# Stepwise changes to an antibody Fv against a bacterial HicA family toxin

The target is a bacterial type II toxin-antitoxin system HicA family toxin.

Target sequence: MRRDKLLEKMRNNPRDDWRIADVEKLARRYGFSISRPGGGGSHVTLRHDSGSKLTIPDHRPIRPVYIRRLVKMIDQLEV

Starting Fv, numbered sequentially along each chain: VH: EVQLQESGPSLVKPSQTLSLTCSVTGDSITRNQWNWIRKFPGNKLEYMGYIYKNGNIFYNPSLESRISITRDTSKNQYYLQLNSVTTEDTATYFCARVVLLLGLDYWGQGTTLTVSS VL: QAVVTQESALTTSPGETVTLTCRSSTGAVAGGYPVNWVQEKPDHLFTGLIGGTDIRIPGVPARFSGSLIGDKAALTITGAQTEDEAIYFCALRLDRIYVFGGGTKLTVL

Folding the sequences together gives this model.
């Protein structure tokens, strides 16, 4: 499969002004289920068919550590 | 070339357990995702569940208490059990492969199960 | 609770372009959740055509393409052939399951 352009931008630029909508767009493309809590917390949980799970606080910008974890998780799905 | 083939009984009595086998050639079941889907009379398709390449399993909540999906990697086969069947489980059962980004690409030929006394 | 809706039947002729559509009741298709298209020919012969809404599966003829048009996923057959007469299902990838439409019967006369 050719690499996804959004994935490559996140890989190369984890410190860019990434927003939760960017994370959600990439996650839908790779088949993640996306959920949010009903309470006062502001975070998004991504869950993949592999059983992999990542919870990302909804801040602007999304902190680079979570961008790197998302990229790593997607890369491991291809292995 | 990837091929999937379902096998199992064509007739099961109510309350019994349905057991089906999917035999896979041309790919290893330790790659990709392996699924069960059934087609009811009237062109209604229902997704039943999967076993992922790493062994992780998921069942459609509509079937959760009755379904089991397992595999044998040495035989390159995966299996479906459906407990306590009724006439409403009469359908054609398919195994199918999911590939990342491509979705459902290869399907088996289907095996028709009738649940009847 | 997504309901996926497709045309029940369409008729076309060889050489014509025909478009089949697929819409979700919740707007998940418009929201970017992936849609698959699969073809069923007589005696339960299922073949994947499109994944990820617009990705042609390797080996599928180039006349098949997938896209989003407005709030619907679309399967377009450019230059339909008689062997394209089949039932076409779309499948919405949502919450670790596939939600299937009711299928479109395509007749090629």
């Amino acid at each position: 499969m050719r690499r996804d352009k959004l994935l490559e931008k996140m890989r190369n630029n984890p410190r860019d002004d990434w927003r939760i909508a960017d994370v959600e767009k990439l996650a839908r493309r790779y088949g993640f289920s996306i959920s949010r809590p009903g309470g006062g917390g502001s975070h998004v949980t991504l869950r993949h068919d592999s059983g992999s799970k990542l919870t990302i606080p909804d801040h602007r910008p999304i902190r680079p550590v979570y961008i790197r974890r998302l990229v790593k998780m997607i890369d491991q799905l291809e292995v | 070339e990837v091929q999937l083939q379902e096998s199992g009984p064509s007739l099961v009595k109510p309350s019994q357990t349905l057991s089906l086998t999917c035999s896979v050639t041309g790919d290893s079941i330790t790659r990709n995702q392996w699924n069960w889907i059934r087609k009811f009379p009237g062109n209604k398709l229902e997704y039943m569940g999967y076993i992922y390449k790493n062994g992780n399993i998921f069942y459609n909540p509509s079937l959760e208490s009755r379904i089991s999906i397992t595999r044998d990697t040495s035989k390159n086969q995966y299996y479906l059990q459906l407990n306590s069947v009724t006439t409403e489980d009469t359908a054609t059962y398919f195994c199918a492969r999911v590939v990342l980004l491509l979705g459902l690409d290869y399907w088996g030929q289907g095996t028709t199960l009738t649940v009847s006394s | 609770q997504a309901v996926v809706t497709q045309e029940s039947a369409l008729t076309t002729s060889p050489g014509e372009t025909v478009t089949l559509t697929c819409r979700s009741s919740t707007g998940a298709v418009a929201g970017g959740y992936p849609v698959n298209w699969v073809q069923e020919k007589p005696d339960h012969l299922f073949t994947g055509l499109i994944g990820g809404t617009d990705i042609r599966i390797p080996g599928v003829p180039a006349r098949f393409s997938g896209s989003l048009i407005g709030d619907k996923a679309a399967l377009t057959i450019t230059g339909a052939q008689t062997e394209d007469e089949a039932i076409y299902f779309c499948a919405l990838r949502l919450d670790r399951i596939y939600v299937f439409g009711g299928g479109t019967k395509l007749t090629v006369l």

All structures and outcomes here are computational predictions about the interface, not laboratory measurements.

## Step 1: light-chain G31Q/D54Y

Light-chain G31Q/D54Y is predicted to be beneficial and replaces the starting design as the baseline. In CDR-L1, G31 only grazes target R28, whereas Q31 forms a backbone hydrogen bond with it. Position 54 in CDR-L2 has no stable contact either way, so the new bond is a plausible but unproven cause.

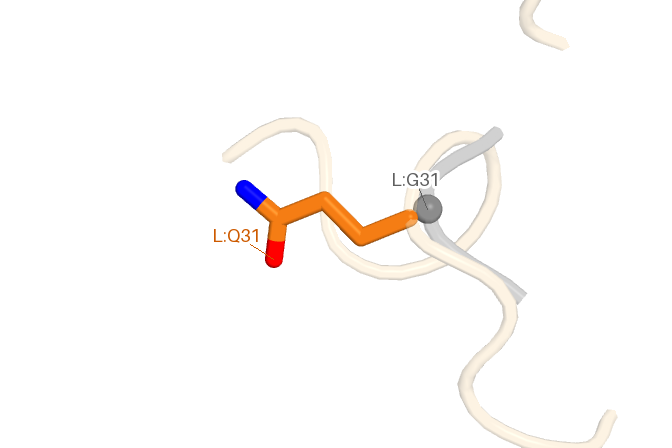
Light-chain G31Q, with the old side chain gray and the new one orange; target residues, blue in these close-ups, are too distant to appear here. Dashes in these pictures mark polar contacts in a single prediction; only those that persist from model to model count as bonds in the text.

## Step 2: heavy-chain Y50W/L100F

Heavy-chain Y50W/L100F is inferior by the score and is discarded. In CDR-H2, W50 still rests against target D49 but loses the tyrosine's hydrogen bond to its backbone, and heavy-chain Q33 also releases D49. In CDR-H3, F100 meets target Y30, L77 and E78 just as leucine does. Poorer engagement of D49 may explain the decline.

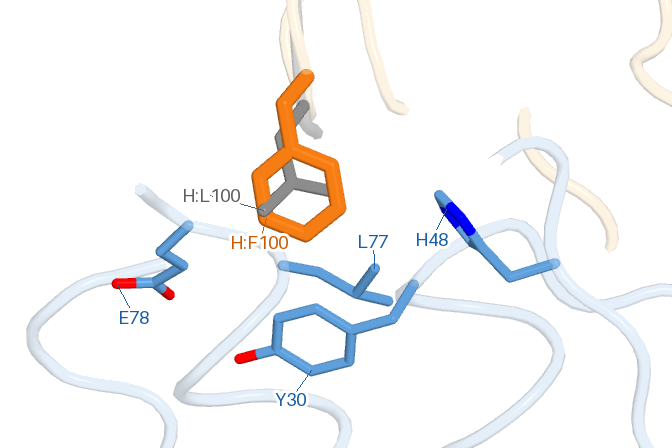
Heavy-chain L100F with target Y30, H48, L77 and E78.

## Step 3: heavy-chain G103R, light-chain I55F

Heavy-chain G103R with light-chain I55F is predicted to be helpful and becomes the baseline. Both positions previously lack stable contacts; now R103 lies against target M1 and F55 against target D4. Heavy-chain L102 also settles onto target R29 and G31. This wider footprint apparently outweighs the loss of hydrogen bonds from heavy-chain Q33 to target D49 and light-chain Q31 to target R28.

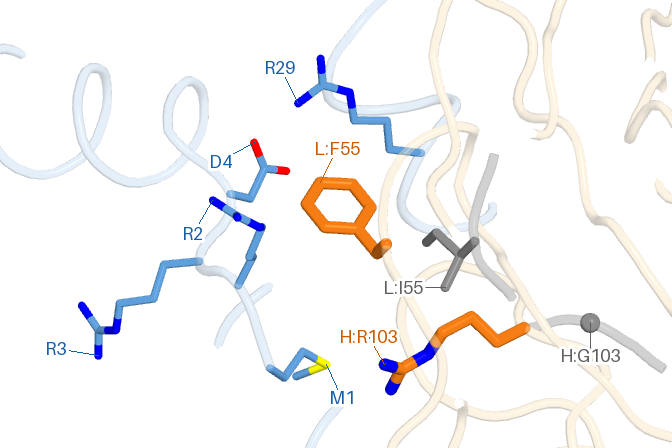
Light-chain I55F and heavy-chain G103R with target M1, R2, R3, D4 and R29.

## Step 4: heavy-chain Y50R, light-chain F55D

Heavy-chain Y50R with light-chain F55D is predicted to be harmful, leaving the baseline unchanged. R50 forms a salt bridge with target D49, and D55 leaves target D4 to form one with target R2. However, heavy-chain positions 50 and 56 lose their hydrogen bonds to the D49 backbone. Exposed charge pairs, which compete with water, may be poor replacements.

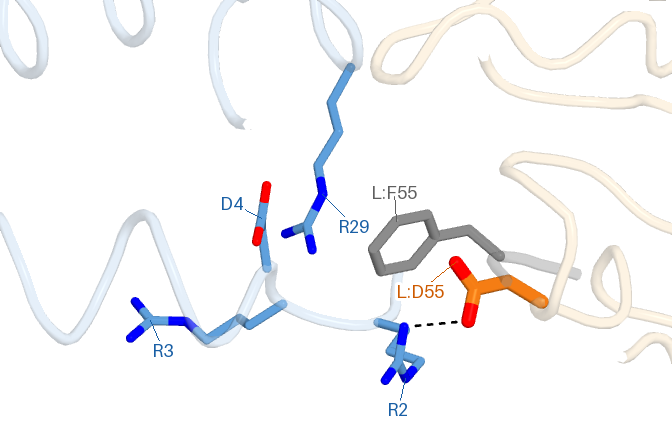
Light-chain F55D with target R2, R3, D4 and R29.

## Step 5: heavy-chain Q33H/L102E

Heavy-chain Q33H/L102E is predicted to be strongly deleterious and is dropped. In CDR-H1, H33 hydrogen-bonds to target D49, which Q33 only brushes. E102 keeps the leucine's contact with target G31 but loses target R29 despite their opposite charges, and light-chain F55 leaves target D4. These losses seem to matter more than the added bond.

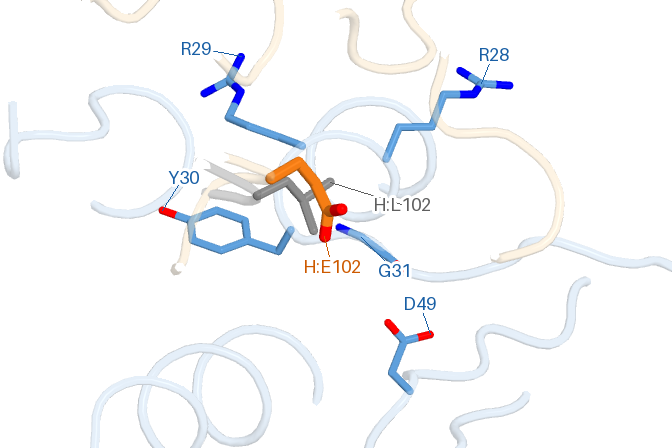
Heavy-chain L102E with target R28, R29, Y30, G31 and D49.

## Step 6: heavy-chain V99T/L101I

By the score, heavy-chain V99T/L101I is far inferior, so the baseline stands. Position 99 has no lasting contact as either residue, while I101 keeps target Y30 and adds target E78. Heavy-chain Y50 loses its bond to the target D49 backbone and heavy-chain N54 leaves target S50, although both form other bonds to D49. The CDR-H3 changes may shift how CDR-H2 sits.

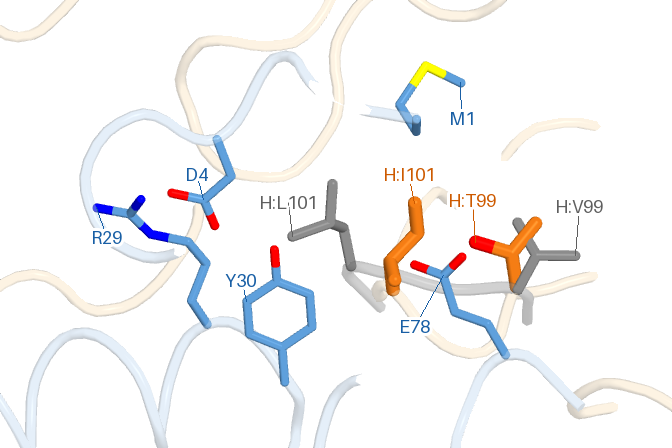
Heavy-chain L101I and V99T with target M1, D4, R29, Y30 and E78.

## Step 7: heavy-chain Y52N/L101W

Heavy-chain Y52N/L101W is predicted to be very harmful and is not kept. In the baseline, Y52 covers target H48, D49 and S50, and L101 sits against target Y30. The variant cannot be placed reliably on the target, so neither the lost ring nor the bulky tryptophan can be singled out.

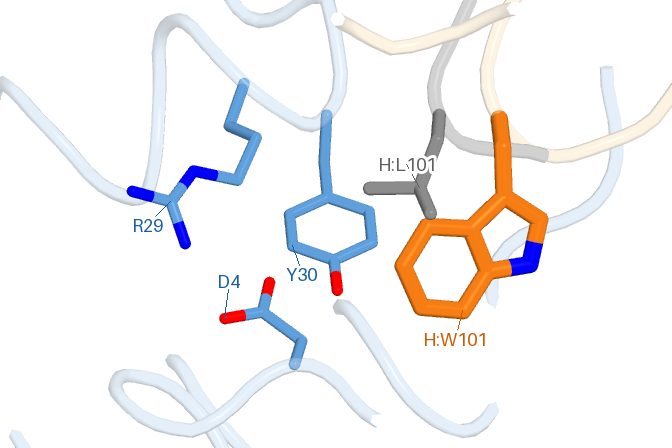
Heavy-chain L101W with target D4, R29 and Y30.

## Step 8: heavy-chain L102Y, light-chain F55I

Combining heavy-chain L102Y with light-chain F55I is far inferior by the score, and both are discarded. The changes replace the leucine against target R29 and G31 and the ring against target D4. The resulting binding mode is too uncertain for new contacts to be read.

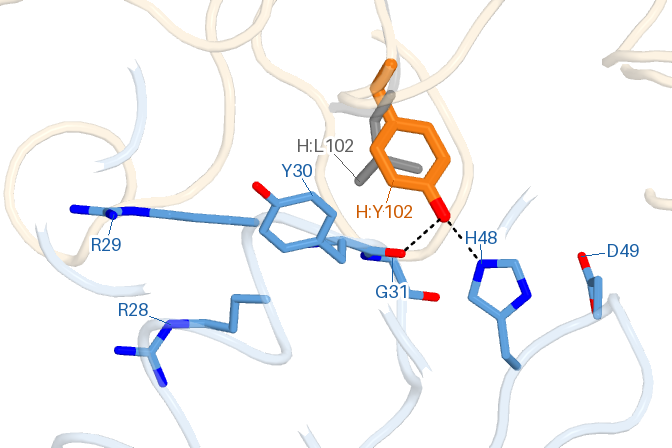
Heavy-chain L102Y with target R28, R29, Y30, G31, H48 and D49.

## Step 9: light-chain P34M/R96S

Light-chain P34M/R96S is predicted to be highly deleterious and is set aside. P34 presses against target R28, which M34 hardly reaches. In CDR-L3, S96 hydrogen-bonds to target D49, where R96 only skims target S33 and D49. Heavy-chain L102 loses target R29 and light-chain F55 loses target D4, perhaps because the rigid proline helps seat the interface.

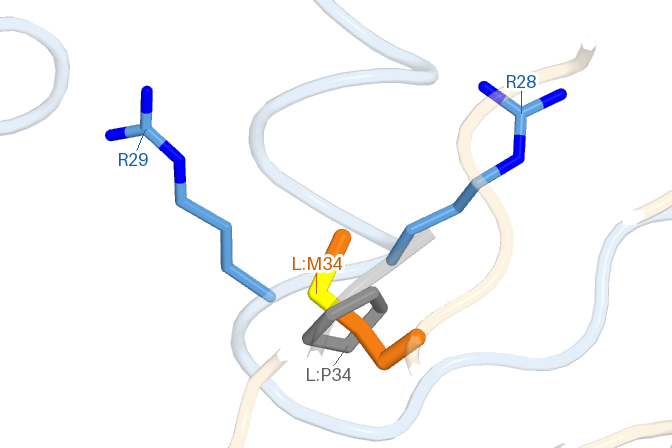
Light-chain P34M with target R28 and R29.

## Step 10: heavy-chain L101Y, light-chain F55I

The baseline is retained after heavy-chain L101Y with light-chain F55I, a pair predicted to be very harmful. Y101 keeps target Y30 and adds a hydrogen bond to target E78, but I55 gives up target D4 and only grazes target M1. Heavy-chain L102 and light-chain P34 lose target R29 and R28, respectively, suggesting a looser fit along that helix.

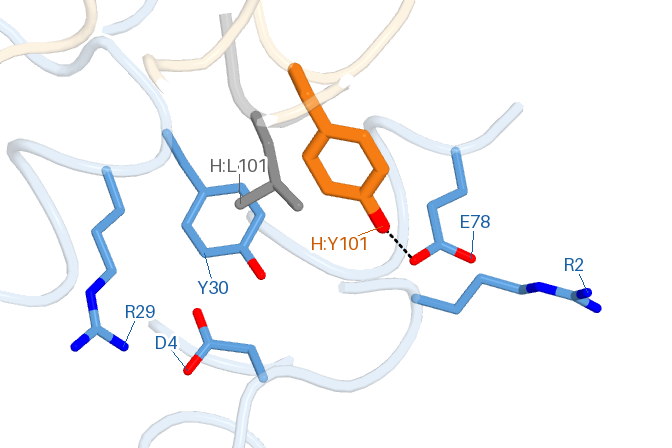
Heavy-chain L101Y with target R2, D4, R29, Y30 and E78.

## Step 11: heavy-chain L100Y, light-chain Y54R

Heavy-chain L100Y with light-chain Y54R is inferior by the score and is dropped. Y100 keeps the leucine's contacts, reaches target I74 and hydrogen-bonds to target E78. R54 brings a positive charge near target R29, which Y54 only brushes. Repulsion is a plausible cause, though a cost from the larger ring at position 100 cannot be excluded.

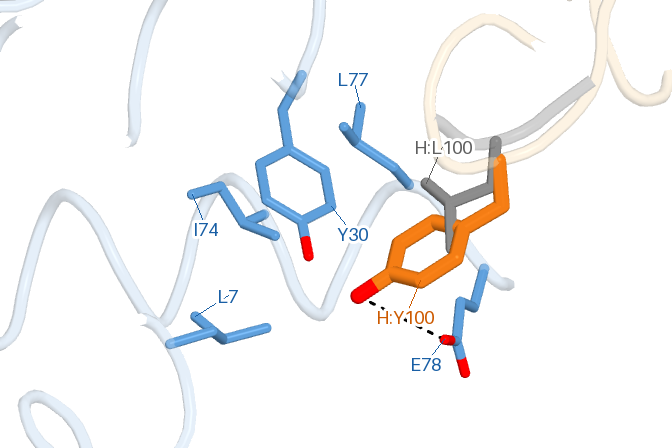
Heavy-chain L100Y with target L7, Y30, I74, L77 and E78.

## Step 12: heavy-chain Y52F/N56D

Heavy-chain Y52F/N56D is predicted to be severely deleterious and is not carried forward. F52 retains target S50 but loses H48 and D49. D56 forfeits the asparagine's hydrogen bond to the target D49 backbone, and heavy-chain Y50 also disengages. Aspartate lacks the amide donor and probably repels D49, which could loosen CDR-H2 as a whole.

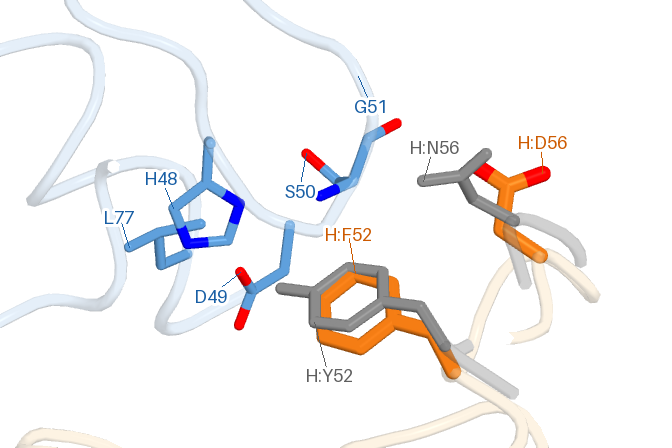
Heavy-chain Y52F and N56D with target H48, D49, S50, G51 and L77.

## Step 13: heavy-chain R103F, light-chain R96T

By the score, heavy-chain R103F with light-chain R96T is far inferior, and the baseline stays. The changes remove one arginine lying against target M1 and another near target S33 and D49. No dependable arrangement of the complex emerges, so the cause remains open.

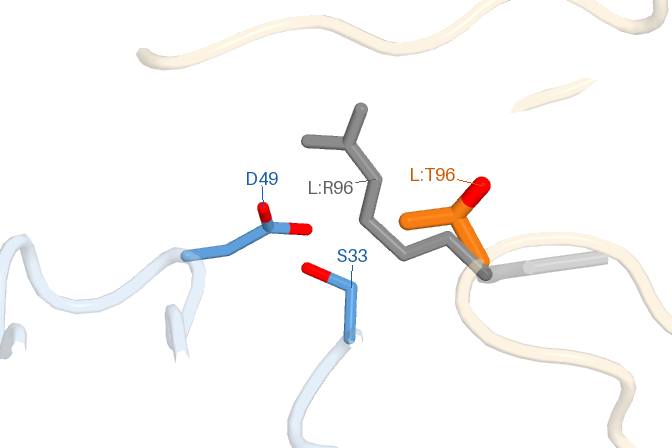
Light-chain R96T with target S33 and D49.

## Step 14: heavy-chain L102F, light-chain R93L

Heavy-chain L102F with light-chain R93L is predicted to be very harmful and is discarded. Leucine cannot reproduce the R93 salt bridge to target D49, and phenylalanine adds bulk where L102 meets target R29 and G31. Either could be responsible, but the modelled complex is too uncertain to tell.

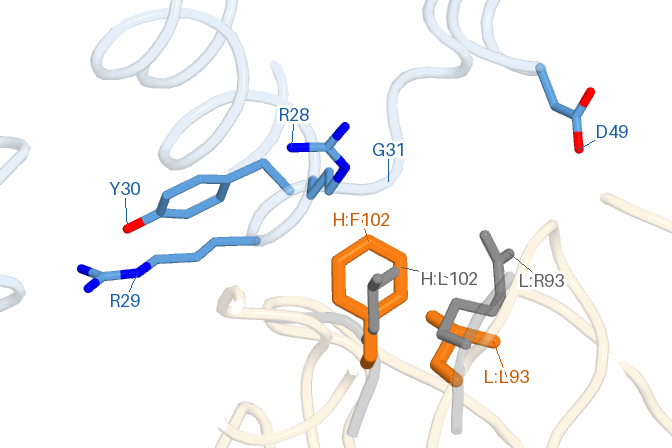
Heavy-chain L102F and light-chain R93L with target R28, R29, Y30, G31 and D49.

## Step 15: heavy-chain L102I/R103G

Heavy-chain L102I/R103G is far inferior by the score and is not kept. I102 abandons target R29 and G31 for target M1, which G103 no longer contacts, and light-chain F55 loses target D4. The hydrogen bonds lost in step 3 return, but apparently do not compensate.

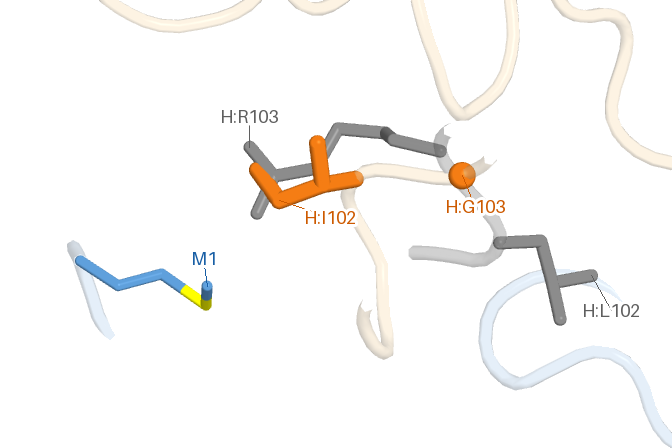
Heavy-chain L102I and R103G with target M1, the old binder overlaid on the new pose.

## Step 16: heavy-chain R103G, light-chain Y54N

Heavy-chain R103G with light-chain Y54N is predicted to be strongly deleterious, so the baseline holds. G103 loses target M1, and N54 lacks even the tyrosine's slight contact with target R29. Heavy-chain L102, although unchanged, leaves target R29 and G31, and light-chain F55 leaves target D4. Together with step 15, this suggests that R103 helps position these residues.

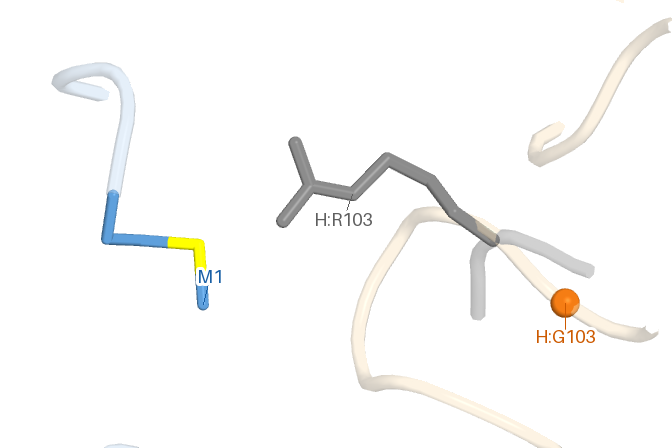
Heavy-chain R103G with target M1.

## Step 17: heavy-chain L100I, light-chain G32T

Heavy-chain L100I with light-chain G32T is superior by the score and becomes the baseline. I100 keeps target Y30 and E78 but gives up L77. T32 rests against target R28, which glycine only grazes. The added side chain is a likely contributor, although the changes are not tested separately.

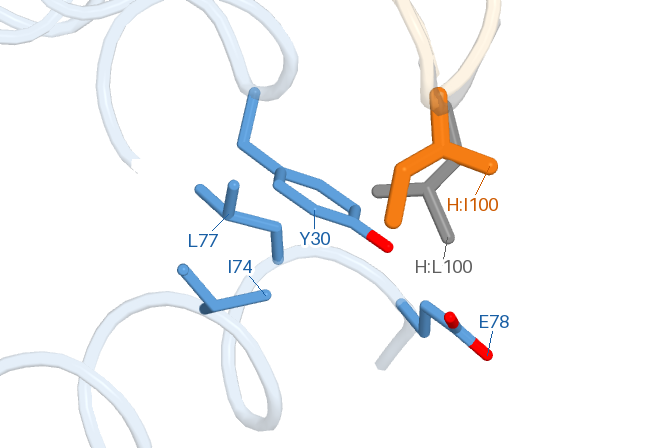
Heavy-chain L100I with target Y30, I74, L77 and E78.

## The resulting design

The best design carries heavy-chain L100I/G103R and light-chain G31Q/G32T/D54Y/I55F. It is far superior to the start by the score, and its interface is predicted with confidence.

Final sequence: VH: EVQLQESGPSLVKPSQTLSLTCSVTGDSITRNQWNWIRKFPGNKLEYMGYIYKNGNIFYNPSLESRISITRDTSKNQYYLQLNSVTTEDTATYFCARVVILLRLDYWGQGTTLTVSS VL: QAVVTQESALTTSPGETVTLTCRSSTGAVAQTYPVNWVQEKPDHLFTGLIGGTYFRIPGVPARFSGSLIGDKAALTITGAQTEDEAIYFCALRLDRIYVFGGGTKLTVL

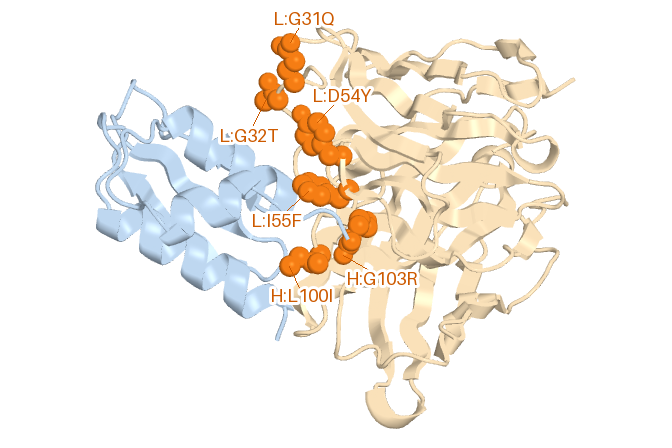
The whole final complex, with the target pale blue, the binder pale orange and side chains that differ from the start as orange spheres.

## What the predictions favor

Because every step pairs changes, preferences at single positions are inferences. At the target's H48, D49 and S50, the predictions favor neutral hydrogen-bonding side chains and aromatic cover: heavy-chain Q33, Y50, N54 and N56 supply the bonds, and Y52 lies across all three residues. Light-chain R93 provides the salt bridge to D49, and heavy-chain K53 bonds to the target L77 backbone nearby.

Around target R29, Y30, G31 and E78, they favor medium-sized aliphatic residues, specifically heavy-chain I100, L101 and L102. Target R28 is best met by light-chain T32, Y33 and the rigid P34, and target R2 and D4 by the rings of light-chain Y54 and F55. Heavy-chain R103 appears worth keeping, possibly as an indirect support, since every variant replacing it fares much worse.

The predictions disfavor aromatic residues at heavy-chain positions 100 to 102, and even isoleucine at 101 or 102. They also argue against placing like charges beside target D49 or R29, and against trading the existing fit for a new salt bridge or hydrogen bond.